The site on this PTS EIIB type-4 domain-containing protein poses a mixed chemical problem: exposed hydrophobic side chains lie among arginines and polar backbone groups. A binder has to cover the greasy parts without stranding the polar ones.

Target: MIKLLRVDDRLIHGAVAFSWTKQLSISLIILANDKIAKDDFQIMTLDIAKPRGTKLICANVVDSIEEIKKHLTDSVNVMIVTNNILDAANILEEVPEIKSLNLGGLRKKDDTVENLIGAIAVSRADIDICNGLVNKGYEVELRLIPDGKKTYFKDYKL

Starting minibinder: EEEEEEELEEFEIRFIRDIFERMYKYVKENGLSTEDFKRMLLLVFKIFGFDKKLFKELLKEFVKENAGEYEELAEEVIKIIDKL

Structure prediction before any mutation:
């Protein structure tokens, strides 16, 4: 079952990734990223550093969608991680069974126009994507850790 | 609040130590080069966004106690991290 789709530009970092995998009983992490999927050294390093008791699949976004669909109805609890909002939105478009997007972490960049709570820096393009998702009925929520209070993107009225 | 902050820091310390142990074991078992180990250390620091001070202190501790052949490597990594 798909338990979480999370945007985090620190990927599967430390205590944050462990907290989510423990709370949601995650056994499989799908890291959807076109650049990382081509880099065997990064994949090896991330696989060594993954939360204990989980499997990691690094794949490009298209192949990740195929992998996600294998687990829509089975007992394998899946967390999906992207490092940007556009890739997460593309997954949502192709996997309509997923109704919620978690914004976990996005560091400030040159094109950042807004800083949201939880260290989430967004561009105009990011805002447009998230507004489009909200208008389609998706939940877009901001939490660093599972125990945090949900803050909703729609409430920023951007 | 102070108890939660200490809990998170303690967890991060254990996580960094665990990663160093796992990477060192993997390097030794698979015959990876010193340069590969350097790249692994820099990659996890950069991707996971670890605290500079904590990562450096734990790396020095790890090589001194477990991997003395990598003390010069640890010094190189620390110099690079300080410039980031």
């Amino acid at each position: 079952m798909i338990k979480l789709l999370r945007v985090d530009d620190r990927l599967i970092h430390g205590a944050v990734a462990f907290s989510w995998t423990k709370q949601l009983s995650i056994s499989l992490i799908i890291l959807a990223n076109d650049k990382i999927a081509k880099d065997d050294f990064q994949i090896m390093t991330l696989d060594i550093a993954k939360p204990r008791g989980t499997k990691l699949i690094c794949a490009n976004v298209v192949d990740s969608i195929e992998e996600i669909k294998k687990h829509l109805t089975d007992s394998v609890n899946v967390m999906i991680v992207t490092n940007n909002i556009l890739d997460a939105a593309n997954i949502l478009e192709e996997v309509p069974e997923i109704k919620s997007l978690n914004l976990g972490g996005l560091r400030k960049k040159d094109d950042t126009v807004e800083n949201l709570i939880g260290a989430i820096a967004v561009s105009r393009a990011d805002i447009d994507i998230c507004n489009g998702l909200v208008n389609k009925g998706y939940e877009v929520e901001l939490r660093l850790i599972p125990d945090g209070k949900k803050t909703y993107f729609k409430d920023y009225k951007l | 609040e102070e108890e939660e902050e200490e809990e998170l820091e303690e967890f991060e310390i254990r996580f960094i130590r665990d990663i160093f142990e796992r990477m060192y074991k993997y390097v030794k078992e698979n015959g990876l080069s010193t340069e590969d180990f350097k790249r692994m250390l820099l990659l996890v620091f950069k991707i996971f966004g670890f605290d500079k001070k904590l990562f450096k202190e734990l790396l020095k501790e790890f090589v001194k106690e477990n991997a003395g052949e990598y003390e010069e490597l640890a010094e190189e990594v620390i110099k690079i991290i300080d410039k980031l």

All structures and binding outcomes here are computed, not measured. I spell out binder residues (tyrosine 26) and give target residues three-letter names (Ile48).

## Trial 1

Helix 1 takes aspartate 18 to glutamine, isoleucine 19 to valine and tyrosine 26 to arginine. The aspartate pairs with Arg52, the isoleucine touches Ala49, and the tyrosine covers Met44 and Ile48. Introduce these and you get no real shift in predicted binding, so the start remains the running best. The salt bridge and Met44 contact disappear, suggesting neither is essential.

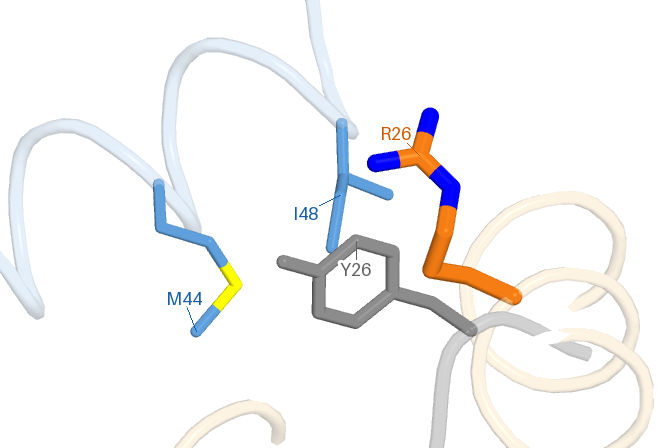
Tyrosine 26 (old side chain, gray) to arginine (new, orange), beside the target's Met44 and Ile48 (blue). Only one of the repeated predictions is pictured each time, with dashes for its possible hydrogen bonds; a bond that most other predictions lack is treated as absent in the text.

## Trial 2

Next come leucine 8 to glutamate, arginine 14 to isoleucine and, in helix 2, phenylalanine 48 to leucine. Only the phenylalanine has steady contacts: Ile12, His13, Leu46 and Ala49. The way I see it, this is a predicted gain, and all three carry forward. Glutamate 8 meets Leu144, isoleucine 14 covers Phe18, and leucine 48 keeps Ile12 while its backbone hydrogen-bonds to Arg10. Unchanged glutamate 12 now engages Arg10 and the Gly14 backbone, so the set may seat the binder better against that loop.

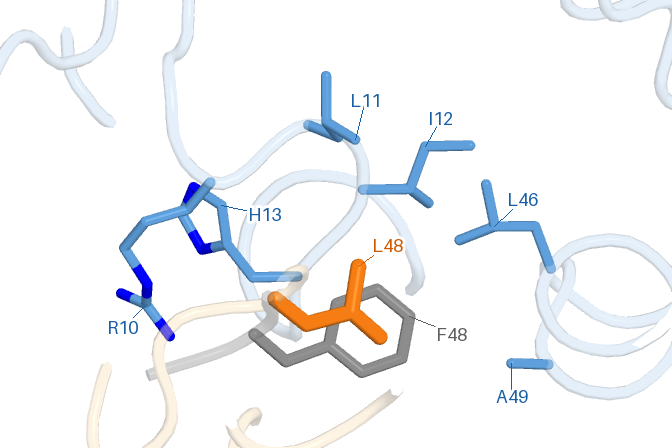
Phenylalanine 48 to leucine, near Arg10, Ile12 and His13.

## Trial 3

The substitutions are glutamate 12 to aspartate (at Arg10 and Gly14), tyrosine 26 to histidine (Met44, Ile48), leucine 43 to isoleucine (Phe41, Gln42, Thr45) and isoleucine 47 to leucine (Leu11, Gln42). Relative to the running best, modelled binding improves, and all four stay. Positions 12 and 43 keep their partners, histidine retains Ile48, and leucine 47 reaches Ile36, Gln42 and Leu46. Better shape matching is plausible, though no single substitution can claim it.

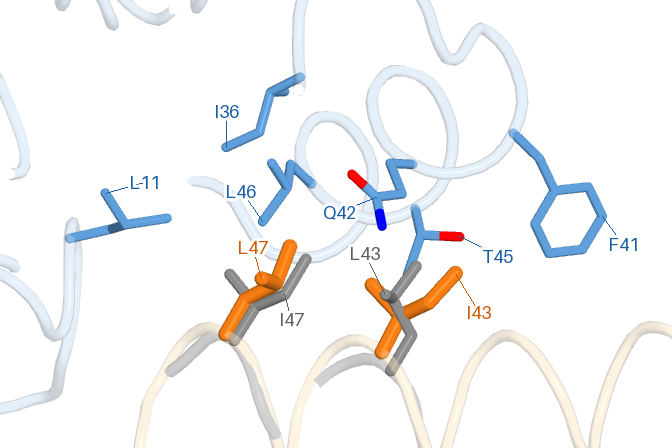
Isoleucine 47 to leucine and leucine 43 to isoleucine, near Ile36, Phe41 and Leu46.

## Trial 4

This combines glutamate 7 to methionine, arginine 22 to tryptophan and leucine 47 to aspartate. The glutamate grazes Ile145, the arginine hydrogen-bonds to the Ile48 and Lys50 backbone, and the leucine lies against Ile36 and Leu46. It would seem that predicted affinity ends up far lower. No reliable binding arrangement emerges, so I can only suspect the lost hydrogen-bond donors and a charge facing hydrophobic residues.

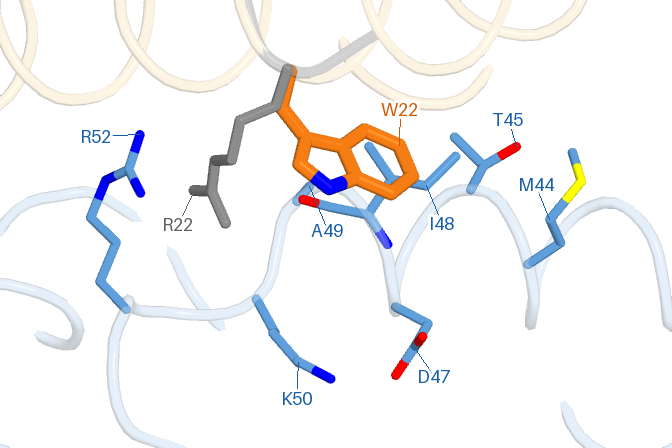
Arginine 22 to tryptophan, overlaid on the earlier pose near Ile48, Lys50 and Arg52.

## Trial 5

Take glutamate 4 to tyrosine (grazing Ile145), phenylalanine 11 to serine (covering Gly14, Ala15, Phe18 and Ser19), isoleucine 19 to leucine (Ala49) and aspartate 36 to serine (Phe41). The computed verdict: a probable wash. Serine 11 keeps only Gly14, but tyrosine 4 rests on Ile145 and bonds to the Lys149 backbone, and leucine 19 adds Ile48. Gains may offset losses.

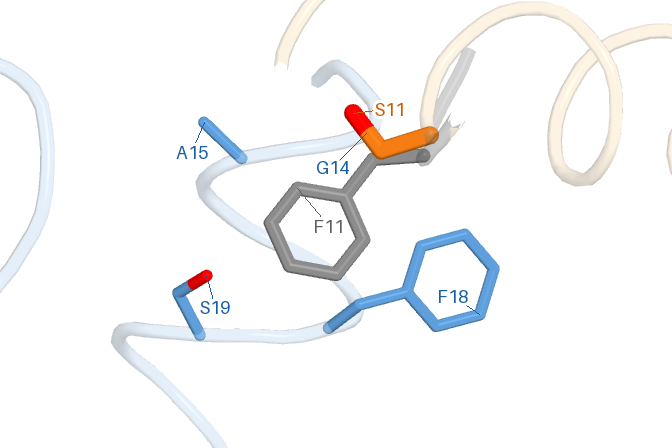
Phenylalanine 11 to serine, near Gly14, Ala15 and Phe18.

## Trial 6

Now try glutamate 7 to aspartate (near Ile145), leucine 47 to arginine (Ile36, Gln42, Leu46) and leucine 48 to glycine (Arg10, Ile12). What you get is a decline in predicted binding. Arginine 47 hydrogen-bonds to Gln42 and Thr45 but leaves Ile36, while glycine loses Ile12. The new polar contacts probably cannot repay the lost packing.

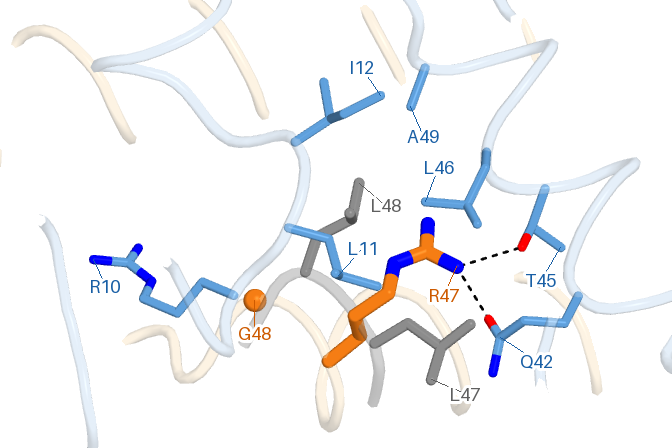
Leucine 47 to arginine and leucine 48 to glycine, near Ile12, Gln42 and Thr45.

## Trial 7

Glutamate 7 to methionine (near Ile145) returns with arginine 22 to alanine (Ile48 and Lys50 backbone) and leucine 47 to tyrosine (Ile36, Gln42, Leu46). I read the prediction as a large loss. Methionine finds no steady partner, tyrosine keeps the leucine's contacts, and alanine merely brushes Ile48. The arginine's missing hydrogen bonds are my main suspect.

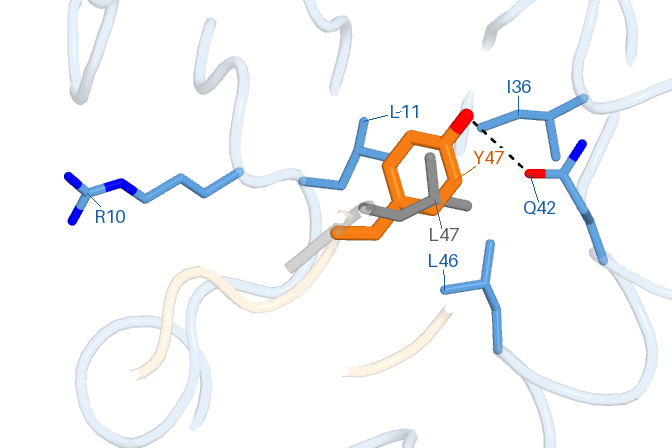
Leucine 47 to tyrosine, near Leu11, Ile36 and Gln42.

## Trial 8

Here we have glutamate 4 to tyrosine (grazing Ile145), glutamate 9 to lysine (no steady contact) and aspartate 36 to serine (Phe41). Against the running best, modelled binding is essentially unchanged. Tyrosine settles on Ile145, lysine stays free and serine keeps Phe41, so these positions look peripheral.

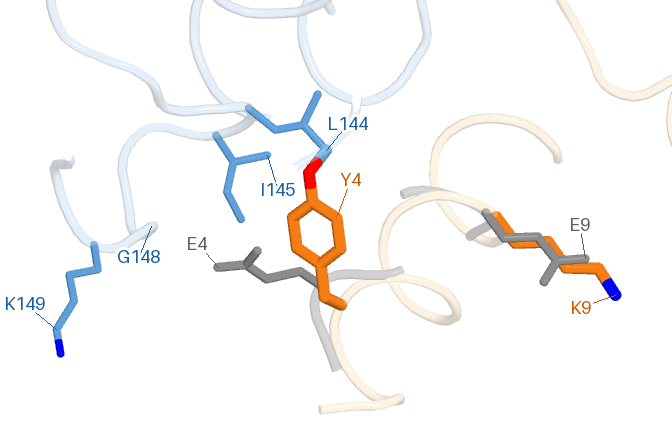
Glutamate 4 to tyrosine and glutamate 9 to lysine, with Leu144 and Ile145.

## Trial 9

The set is glutamate 8 to methionine (by now salt-bridged to Arg10), phenylalanine 11 to leucine (the Phe18 patch), isoleucine 43 to valine (Phe41, Gln42, Thr45) and leucine 47 to phenylalanine (Ile36, Gln42, Leu46). This appears to leave expected affinity lower. Positions 8 and 12 both lose their Arg10 salt bridges, leucine 11 keeps only Ala15, valine only Thr45, and phenylalanine 47 trades Leu46 for Leu11. Lost charge pairing and thinner packing could both contribute.

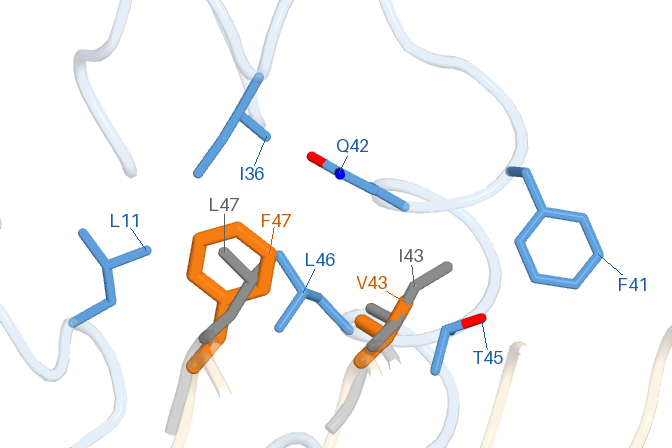
Leucine 47 to phenylalanine and isoleucine 43 to valine, near Ile36, Phe41 and Thr45.

## Trial 10

Consider phenylalanine 11 to isoleucine (the Phe18 patch), isoleucine 19 to tryptophan (Ala49) and leucine 48 to histidine (Arg10, Ile12). The prediction: probable severe impairment. Tryptophan and histidine bond to the target backbone, but position 48 leaves Ile12, positions 11 and 14 leave Phe18, and aspartate 12 releases Gly14. The bulky tryptophan may displace helix 1.

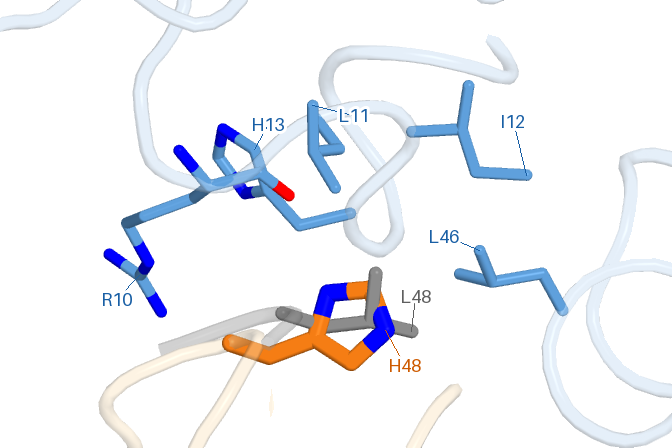
Leucine 48 to histidine, near Arg10, Ile12 and His13.

## Trial 11

Introduce aspartate 12 to serine (Arg10, Gly14), aspartate 18 to alanine (Arg52) and valine 44 to arginine (skimming Thr45 and Ala49), and you get a steep decline in computed binding. Serine and alanine have no steady partners, while arginine presses on Thr45. Since trial 1 tolerates losing the Arg52 bridge, I suspect the missing aspartate 12 or crowding at 44.

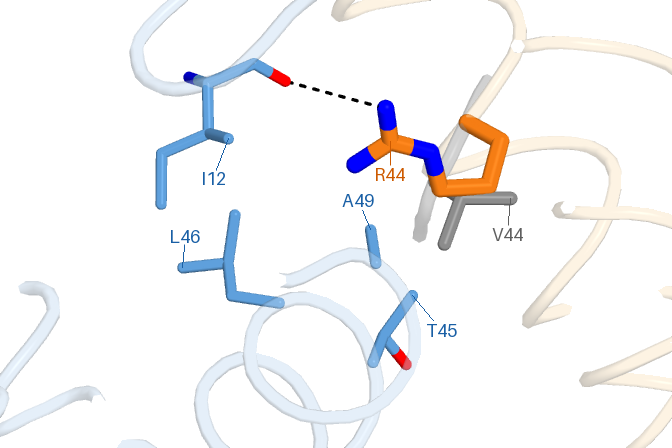
Valine 44 to arginine, near Thr45, Leu46 and Ala49.

## Trial 12

Phenylalanine 11 to tyrosine and phenylalanine 15 to serine, both on Gly14 and Phe18, accompany methionine 23 to glutamine (grazing Ile48). To me this is a non-event for predicted binding. Tyrosine preserves the old contacts, serine retains only Phe18, and glutamine stays marginal. The ring at 15 seems dispensable in this setting.

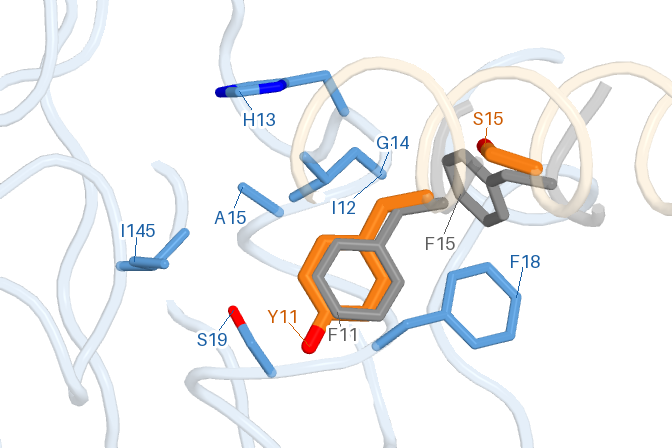
Phenylalanine 11 to tyrosine and phenylalanine 15 to serine, near Gly14 and Phe18.

## Trial 13

Glutamate 4 to tyrosine (near Ile145) and isoleucine 19 to leucine (Ala49) join glutamate 65 to asparagine (helix 3, no steady contact). Relative to the running best, computed binding holds about level. Tyrosine meets Leu144 and Ile145 and leucine adds Ile48, but positions 8 and 11 shed contacts, perhaps cancelling any benefit.

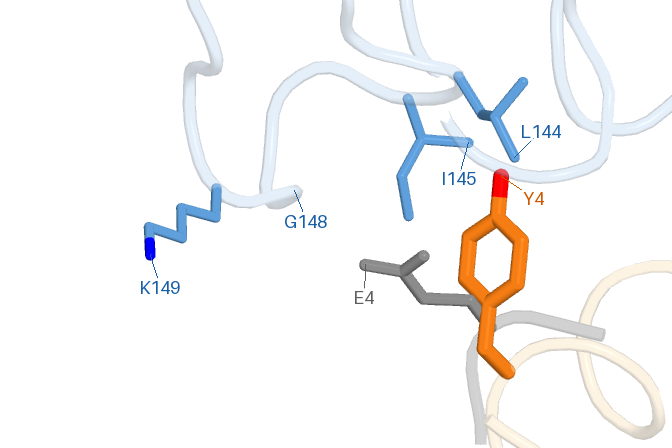
Glutamate 4 to tyrosine, near Leu144 and Ile145.

## Trial 14

Next are glutamate 8 to arginine (Arg10, Leu144), phenylalanine 11 to valine (the Phe18 patch) and arginine 39 to asparagine (Phe41). It would seem these leave modelled affinity lower. Asparagine keeps Phe41, but valine touches only Ala15 and both Arg10 salt bridges vanish. Charge repulsion at position 8 and poorer Phe18 coverage are plausible causes.

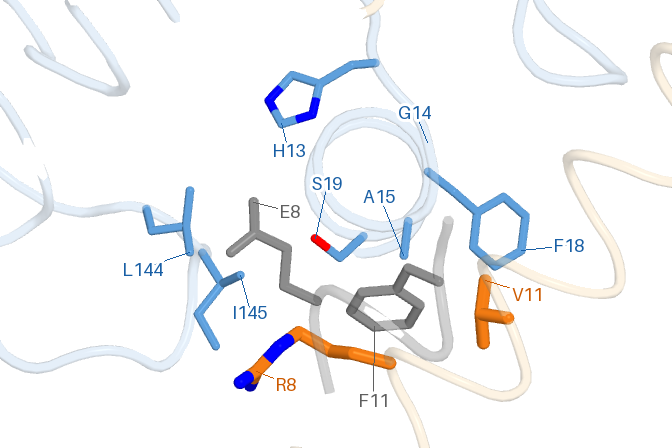
Phenylalanine 11 to valine and glutamate 8 to arginine, near Ala15, Phe18 and Leu144.

## Trial 15

Helix 2 takes aspartate 36 to glutamate and arginine 39 to histidine, both on Phe41, plus leucine 47 to isoleucine (Ile36, Gln42, Leu46). Predicted effect: probably a wash. Both Phe41 contacts persist, and isoleucine loses only Ile36, suggesting either aliphatic isomer serves at 47.

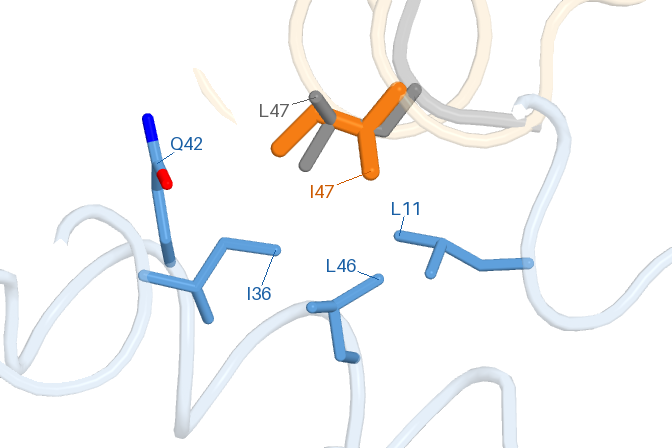
Leucine 47 to isoleucine, near Ile36, Gln42 and Leu46.

## Trial 16

Combine glutamate 8 to arginine (Arg10, Leu144), arginine 22 to glutamate (Ile48 and Lys50 backbone), arginine 39 to isoleucine (Phe41) and, in a loop, phenylalanine 50 to methionine (grazing Arg10). What you get is a sharp fall in predicted binding. Isoleucine keeps Phe41, methionine has no steady contact, and position 8 loses its salt bridge. Glutamate 22 only skims Ile48 and Arg52: although its charge complements Arg52, it cannot donate hydrogen bonds to backbone carbonyls, which likely matters more.

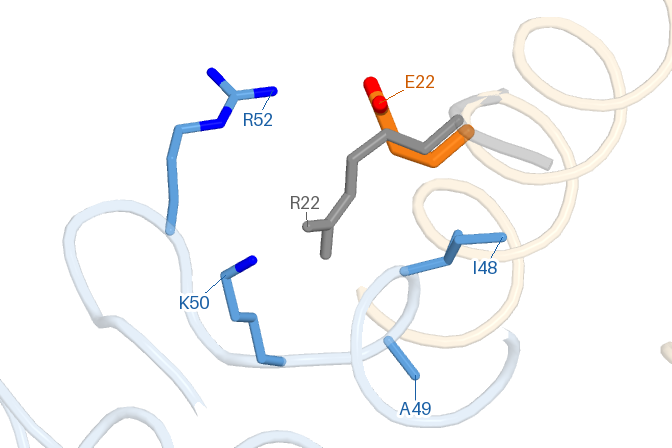
Arginine 22 to glutamate, near Ile48, Lys50 and Arg52.

## What the predictions favor

The best design comes from trial 3 and includes the substitutions of trial 2. It is predicted to bind far better than the start.

Final sequence: EEEEEEEEEEFDIIFIRDIFERMYKHVKENGLSTEDFKRMLLIVFKLLGFDKKLFKELLKEFVKENAGEYEELAEEVIKIIDKL

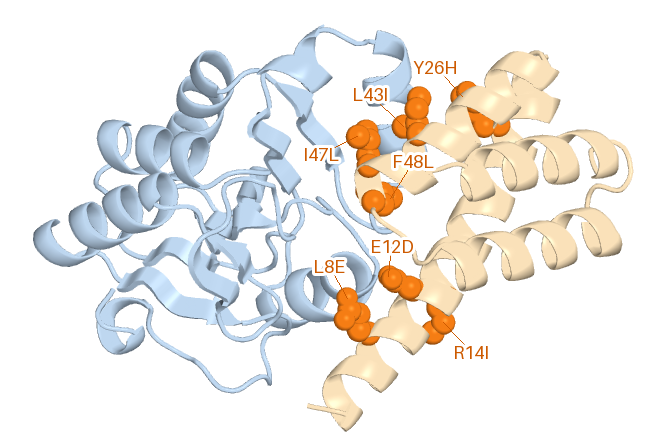
The final complex, with the target pale blue, the binder pale orange and substituted side chains as orange spheres.

On helix 1, the predictions favor acids at 8 and 12 to pair with Arg10, and arginine at 22 to bond to the Ile48 and Lys50 backbone, despite nearby Arg52. Isoleucine 14 and an aromatic ring at 11 cover Phe18, although serine at 11 is tolerated in one combination. On helix 2, they favor medium aliphatic side chains: isoleucine 43 on Phe41, leucine or isoleucine 47 on Leu46, and leucine 48 on Ile12. Positions 4, 15, 18, 26, 36 and 39 look more forgiving.

Because substitutions come in groups, the warnings are inferences. Avoid replacing arginine 22, removing the acids facing Arg10, or putting a branched aliphatic at 11, tryptophan at 19, charge at 44 or 47, or glycine or histidine at 48.